Designing a minibinder against an Enterobacteriaceae ATPase

The target is an ATPase from Enterobacteriaceae.

Target sequence: MRYYERRCGIDYRLRTLTQAHLWLSPLNNDTREQMDKLWLALAGAPRAAGPTLEINHRELPTLGVENQTLAASFATLCVDARSQHDYIALSRLFHTVMLFDVPVMTAQLESEARRFIALVDEFYERHVKLVVSAAVPLYDIYQGERLKFEFQRCLSRLQEMQSEEYLKRPHMP

Starting binder sequence: GGRELARELYGEVLRASRELVERFRRKGLPVEEVRAIFRVLAGAAAIAIEADADPRYVEELRRIARWFYRKFRRRLAQ

All structures and binding effects described here are computed predictions, and none is an experimental measurement.

What happens with Arg23→Glu, which reverses a charge on the binder's first helix, where the arginine has no lasting contact with the target?

Result: Predicted binding is greatly improved, and this design becomes the template, the best so far and the basis for further substitutions. Glu23 also stays clear of the target, although binder Glu60 now rests against target Leu63. A better overall charge balance may contribute, but the contacts do not explain so large a gain.

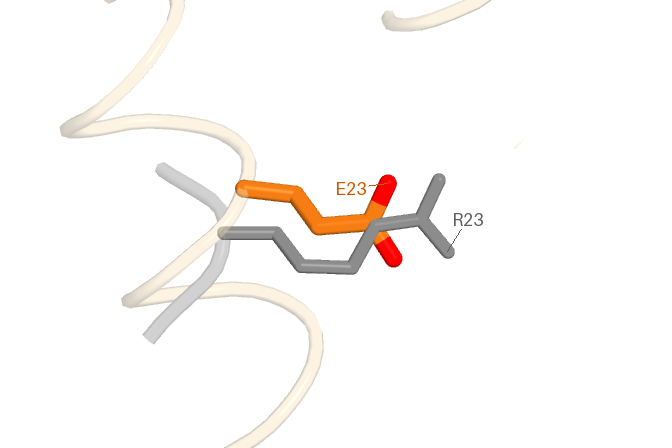
Arg23→Glu, with no target residue near enough to draw; close-ups show the old side chain in gray, the new one in orange and target residues in blue. Only one of the repeated predictions is pictured each time, with dashes for its possible hydrogen bonds; the text counts only contacts that most of the models share.

On the binder's third helix, Trp67 lies against target Glu59 and Pro61 and hydrogen-bonds to that glutamate. What does Trp67→Leu do?

Result: It is predicted to be severely damaging, and Trp67 stays. No reliable bound arrangement emerges, so the leucine's contacts are unknown. It probably cannot cover the surface that the broad indole ring does.

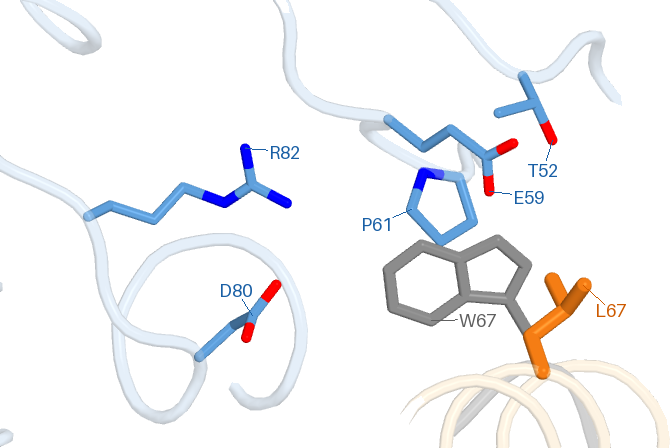
Trp67→Leu with target Thr52, Glu59, Pro61, Asp80 and Arg82.

One turn along, binder Lys71 forms a salt bridge with target Asp80 and sits near target Arg58. How does Lys71→Arg fare?

Result: The substitution is predicted to weaken binding and is dropped. Arginine keeps the salt bridge but lies close to target Arg82 as well as Arg58. Its larger charged group may meet more repulsion from these positive neighbours.

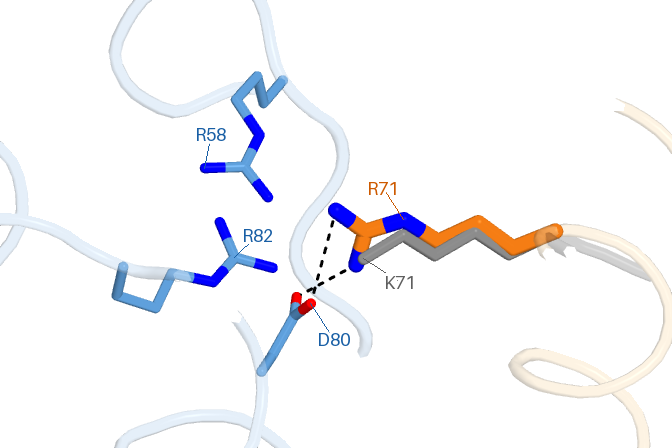
Lys71→Arg with target Arg58, Asp80 and Arg82.

Glu60, also on the binder's third helix, forms salt bridges with target Arg32 and Arg47 and touches target Leu63. What follows from Glu60→Leu?

Result: Predicted binding is sharply reduced, so the template keeps Glu60. The binder can no longer be placed on the target with confidence. The likely cause is that leucine offers no charge to pair with the arginines.

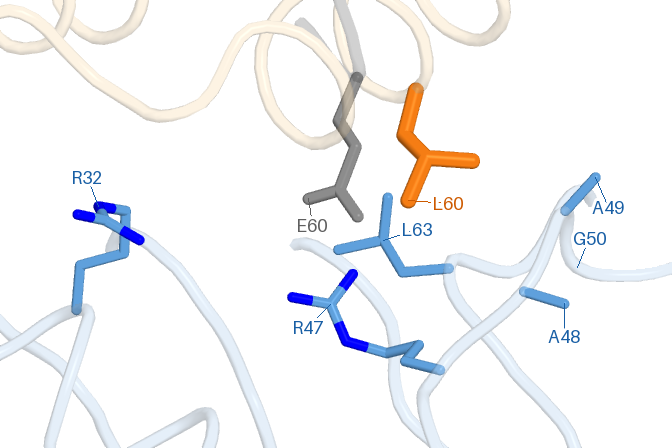
Glu60→Leu with nearby target residues, including Arg32, Arg47 and Leu63.

Binder Phe68 reaches from the third helix to target Ala75, Thr76 and Asp80. What would you expect of Phe68→Trp?

Result: This is predicted to impair binding, and Phe68 remains. Of those partners, tryptophan keeps only Asp80, while binder Val40 picks up target Ala75. The larger ring system may be unable to settle where the phenyl ring sits.

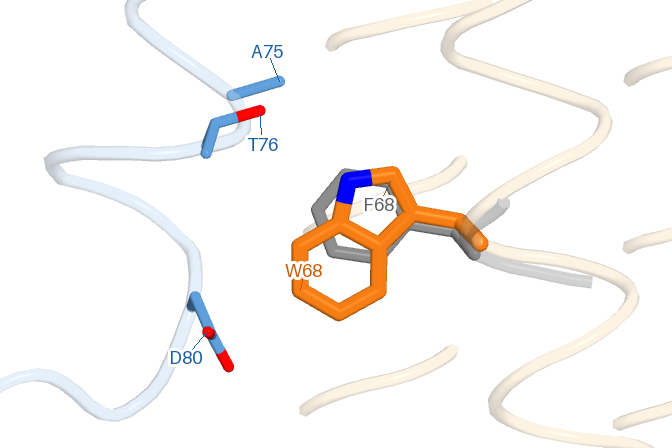
Phe68→Trp with target Ala75, Thr76 and Asp80.

And what of Phe68→Leu, which offers the same target patch a smaller, nonaromatic side chain?

Result: Leucine is predicted to be strongly damaging and is not kept. It only grazes target Asp80 and loses Ala75 and Thr76. Elsewhere, binder Arg39 gains a hydrogen bond to target Gln108 and binder Val40 meets target Leu109, apparently without compensating. Leucine seems too small to fill the site.

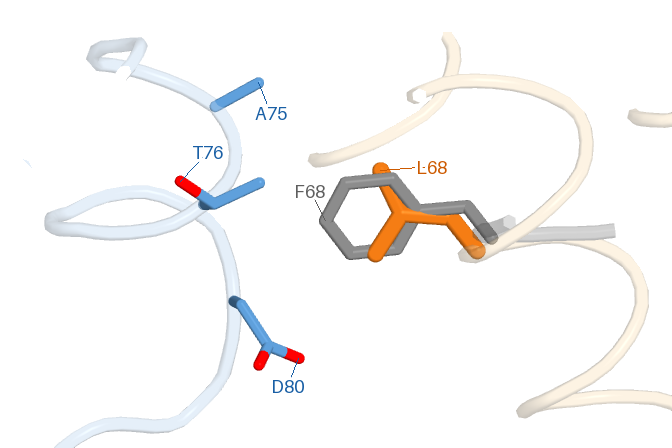
Phe68→Leu with target Ala75, Thr76 and Asp80.

On the binder's second helix, Ile47 leans on target Leu27. How does Ile47→Gln affect the design?

Result: Predicted binding is reduced, leaving Ile47 in place. Glutamine still touches target Leu27 and adds hydrogen bonds to its backbone and to target Arg32. A salt bridge appears between binder Arg56 and target Asp36, while that between binder Arg74 and target Glu59 disappears. The new hydrogen bonds may not repay the cost of taking an amide out of water.

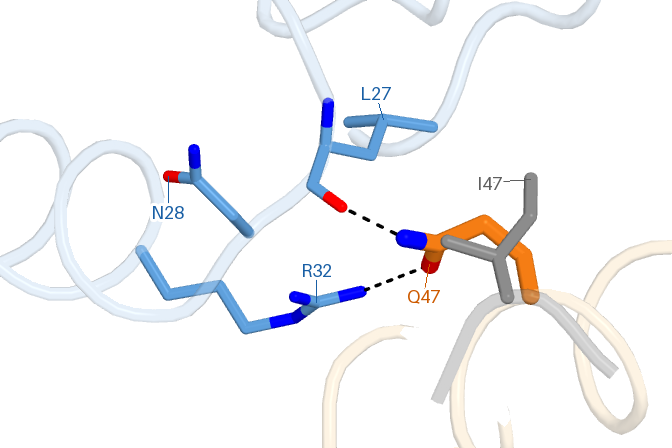
Ile47→Gln with target Leu27, Asn28 and Arg32.

Tyr57, on the binder's third helix, rests against target Arg32 and Asp101 and hydrogen-bonds to the aspartate. What does Tyr57→Arg bring?

Result: It is predicted to strengthen binding, and the template now carries Arg23→Glu + Tyr57→Arg. The arginine forms a salt bridge with target Asp101, hydrogen-bonds to the backbone of target Leu27, and lies along both Leu27 and target Arg32. These interactions appear to outweigh repulsion from the latter's positive charge.

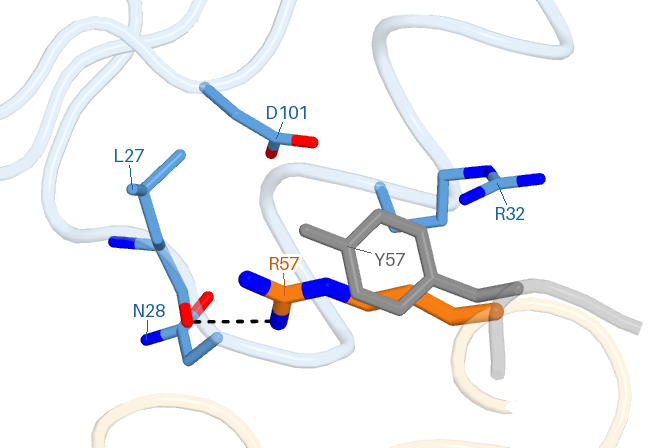
Tyr57→Arg with target Leu27, Asn28, Arg32 and Asp101.

Binder Arg39, on the second helix, just brushes target Gln108. Which way does Arg39→Leu move the prediction?

Result: The substitution is predicted to impair binding and is set aside. Leucine sits more fully against target Gln108, and hydrogen bonds form between the binder's Ala51 backbone and target Asn29 and between binder Trp67 and target Glu59. These added contacts leave the decline unexplained.

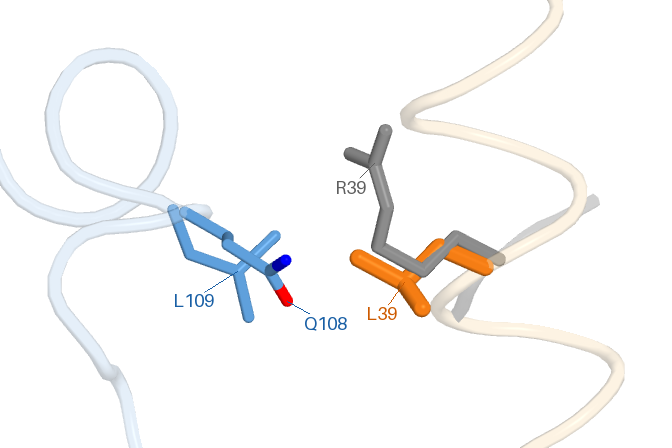
Arg39→Leu with target Gln108 and Leu109.

At the end of the second helix, binder Ala51 lightly touches target Leu27, Asn28 and Asn29. What comes of Ala51→Asp?

Result: Predicted binding is greatly reduced, and the template keeps alanine. Aspartate presses against target Asn28, while binder Arg57 gains contact with that residue and a hydrogen bond to target Asn29. Confining a carboxylate so close to this loop, with no salt bridge, is plausibly costly.

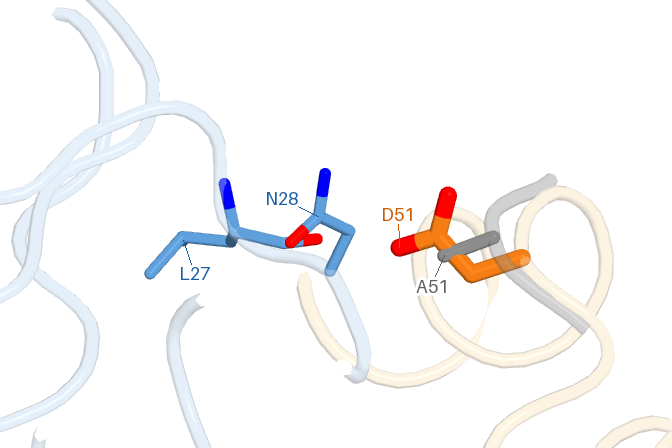
Ala51→Asp with target Leu27 and Asn28.

In the current template, binder Trp67 covers target Glu59 and Pro61 without the hydrogen bond. How does Trp67→Leu behave in this setting?

Result: Again it is predicted to weaken binding severely, and Trp67 is retained. This time the leucine can be placed, touching target Pro61 but missing Glu59. Since this template has no hydrogen bond to lose here, the tryptophan's value probably lies largely in its broad surface.

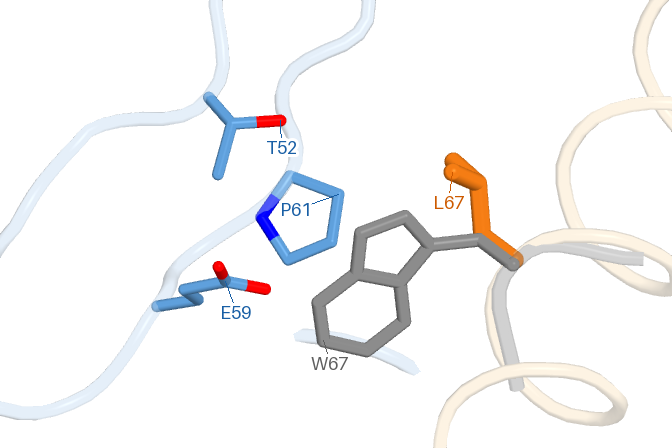
Trp67→Leu with target Thr52, Glu59 and Pro61.

Binder Phe68 still contacts target Ala75, Thr76 and Asp80. What if Phe68→Tyr adds a hydroxyl to its ring?

Result: Tyrosine is predicted to be tolerated, with no clear gain, so the template stands. It lies against target Pro61 and Asp80 and hydrogen-bonds to target Thr76 and Asp80. A single aromatic ring seems to suit this site, perhaps because phenylalanine and tyrosine both engage Thr76, whereas tryptophan and leucine do not.

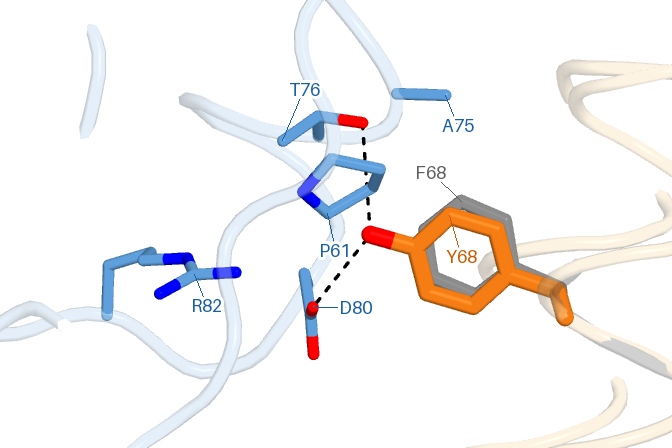
Phe68→Tyr with target Pro61, Ala75, Thr76, Asp80 and Arg82.

Ile37, on the binder's second helix, sits against target Val79 and Asp80. What is the effect of Ile37→Ala?

Result: Predicted binding is essentially unchanged, and the substitution is not adopted. Alanine only skims target Val79. Binder Arg39 and Val40 gain contact with target Gln108 and Leu109 respectively, and the binder's Ala51 backbone hydrogen-bonds to target Asn29. Meanwhile, binder Ile64 leaves target Leu63, and binder Arg74 loses its salt bridge to target Glu59. The gains and losses may roughly cancel.

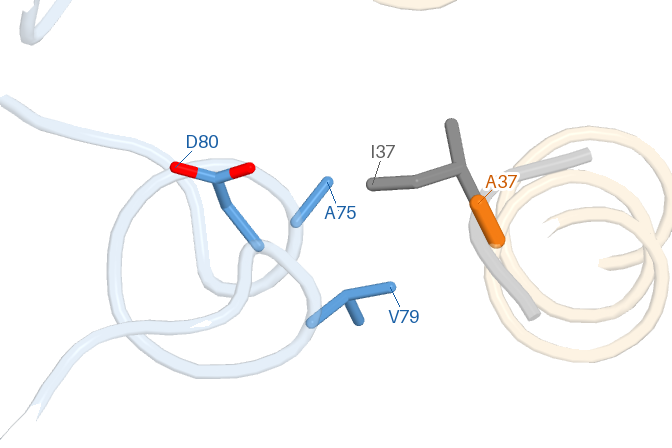
Ile37→Ala with target Ala75, Val79 and Asp80.

Binder Leu61, on the third helix, makes glancing contact with target Asp101. How does the design respond to Leu61→Thr?

Result: Threonine is predicted to be tolerated without advantage, so Leu61 stays. The faint contact persists, although binder Glu60 slips off target Leu63. Position 61 appears to contribute little to the interface.

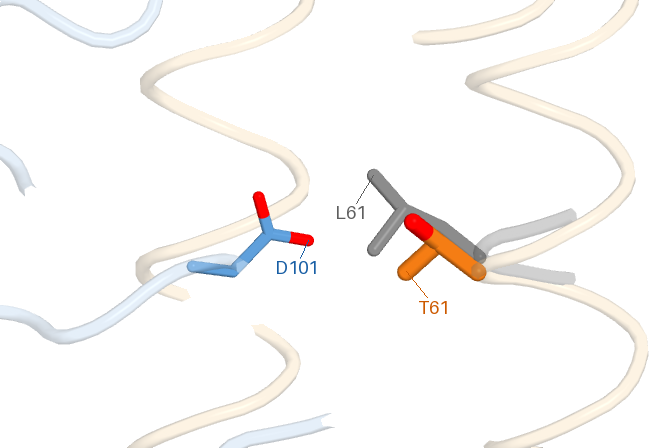
Leu61→Thr with target Asp101.

Back on the second helix, where binder Arg39 grazes target Gln108, what does Arg39→Thr do?

Result: Predicted binding is reduced, and Arg39 remains. Threonine makes no persistent contact with the target. Because leucine adds contact and threonine removes it, yet both fall behind, arginine may help through its charge or its effect on the binder's own helix.

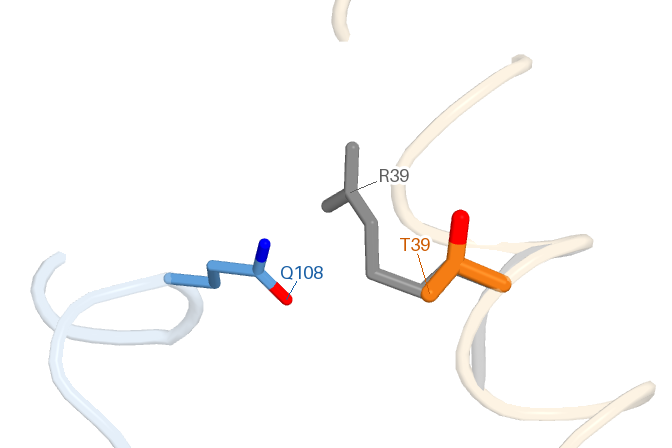
Arg39→Thr with target Gln108.

What about Leu61→Met, which puts a flexible side chain where the binder's leucine just reaches target Asp101?

Result: Predicted binding is about unchanged, and the template stays as it is. Methionine has no steady partner on the target. Together with threonine, this suggests that the position is peripheral.

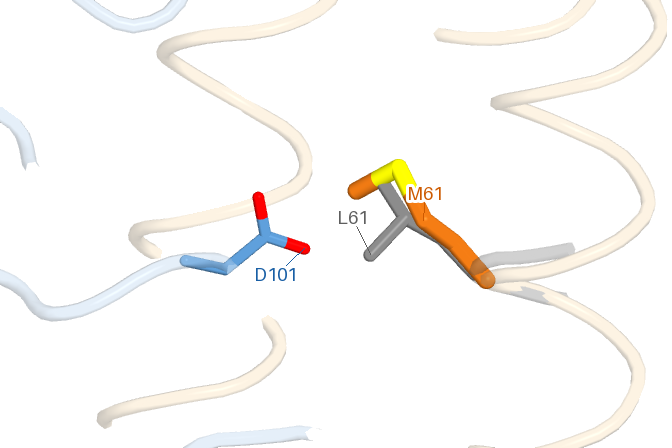
Leu61→Met with target Asp101.

Ala36, on the binder's second helix, is in light contact with target Val79 and Glu112. How does Ala36→Met turn out?

Result: It is predicted to be damaging and is not carried forward. Methionine settles against target Leu109 and Glu112, and binder Trp67 regains its hydrogen bond to target Glu59. However, binder Ile37 loses target Asp80, and binder Lys71 approaches the positive charge of target Arg58. The added bulk may nudge the binder into a poorer overall fit.

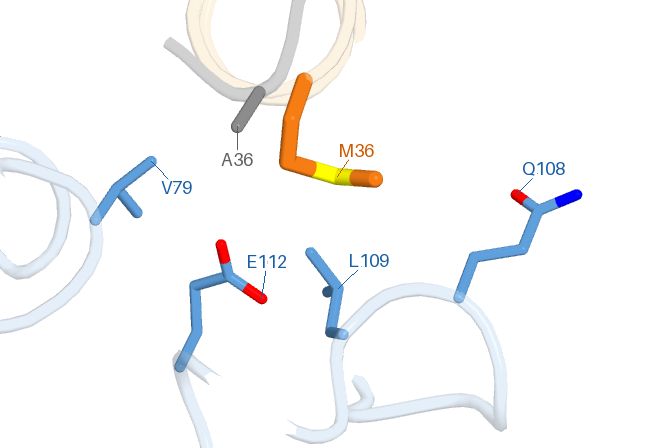
Ala36→Met with target Val79, Gln108, Leu109 and Glu112.

The best design overall carries Arg23→Glu + Tyr57→Arg. Its predicted binding is greatly improved over the start, and its interface is modelled with confidence.

Final binder sequence: GGRELARELYGEVLRASRELVEEFRRKGLPVEEVRAIFRVLAGAAAIAIEADADPRRVEELRRIARWFYRKFRRRLAQ

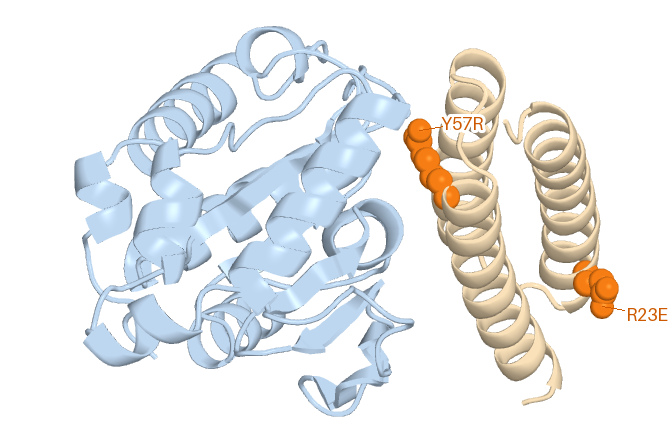
The whole final complex, with the target in pale blue, the binder in pale orange and the side chains from Arg23→Glu + Tyr57→Arg as orange spheres.

What, then, does this target want from a binder? The predictions favor a third helix that combines matched charges with aromatic rings. Binder Arg57 pairs with target Asp101, binder Glu60 with target Arg32 and Arg47, and binder Lys71 with target Asp80. The target's Glu59 and Pro61 favor a broad tryptophan at binder position 67, and the patch around its Thr76 favors phenylalanine or tyrosine at 68.

On the binder's second helix, the predictions favor hydrophobic isoleucine at 47 against target Leu27, and small alanines at 36 and 51. They also prefer binder Arg39 and, away from the interface, Glu23, for reasons the contacts leave open. Binder position 37 accepts alanine, and 61 accepts threonine or methionine.

The binder substitutions predicted to be most damaging are leucine at 60, 67 or 68 and aspartate at 51. The predictions also argue against extra bulk at 36 or tryptophan at 68, glutamine at 47, leucine or threonine at 39, and arginine at 71. Several of these add contacts while reducing predicted binding, so each new contact should be weighed against what it displaces.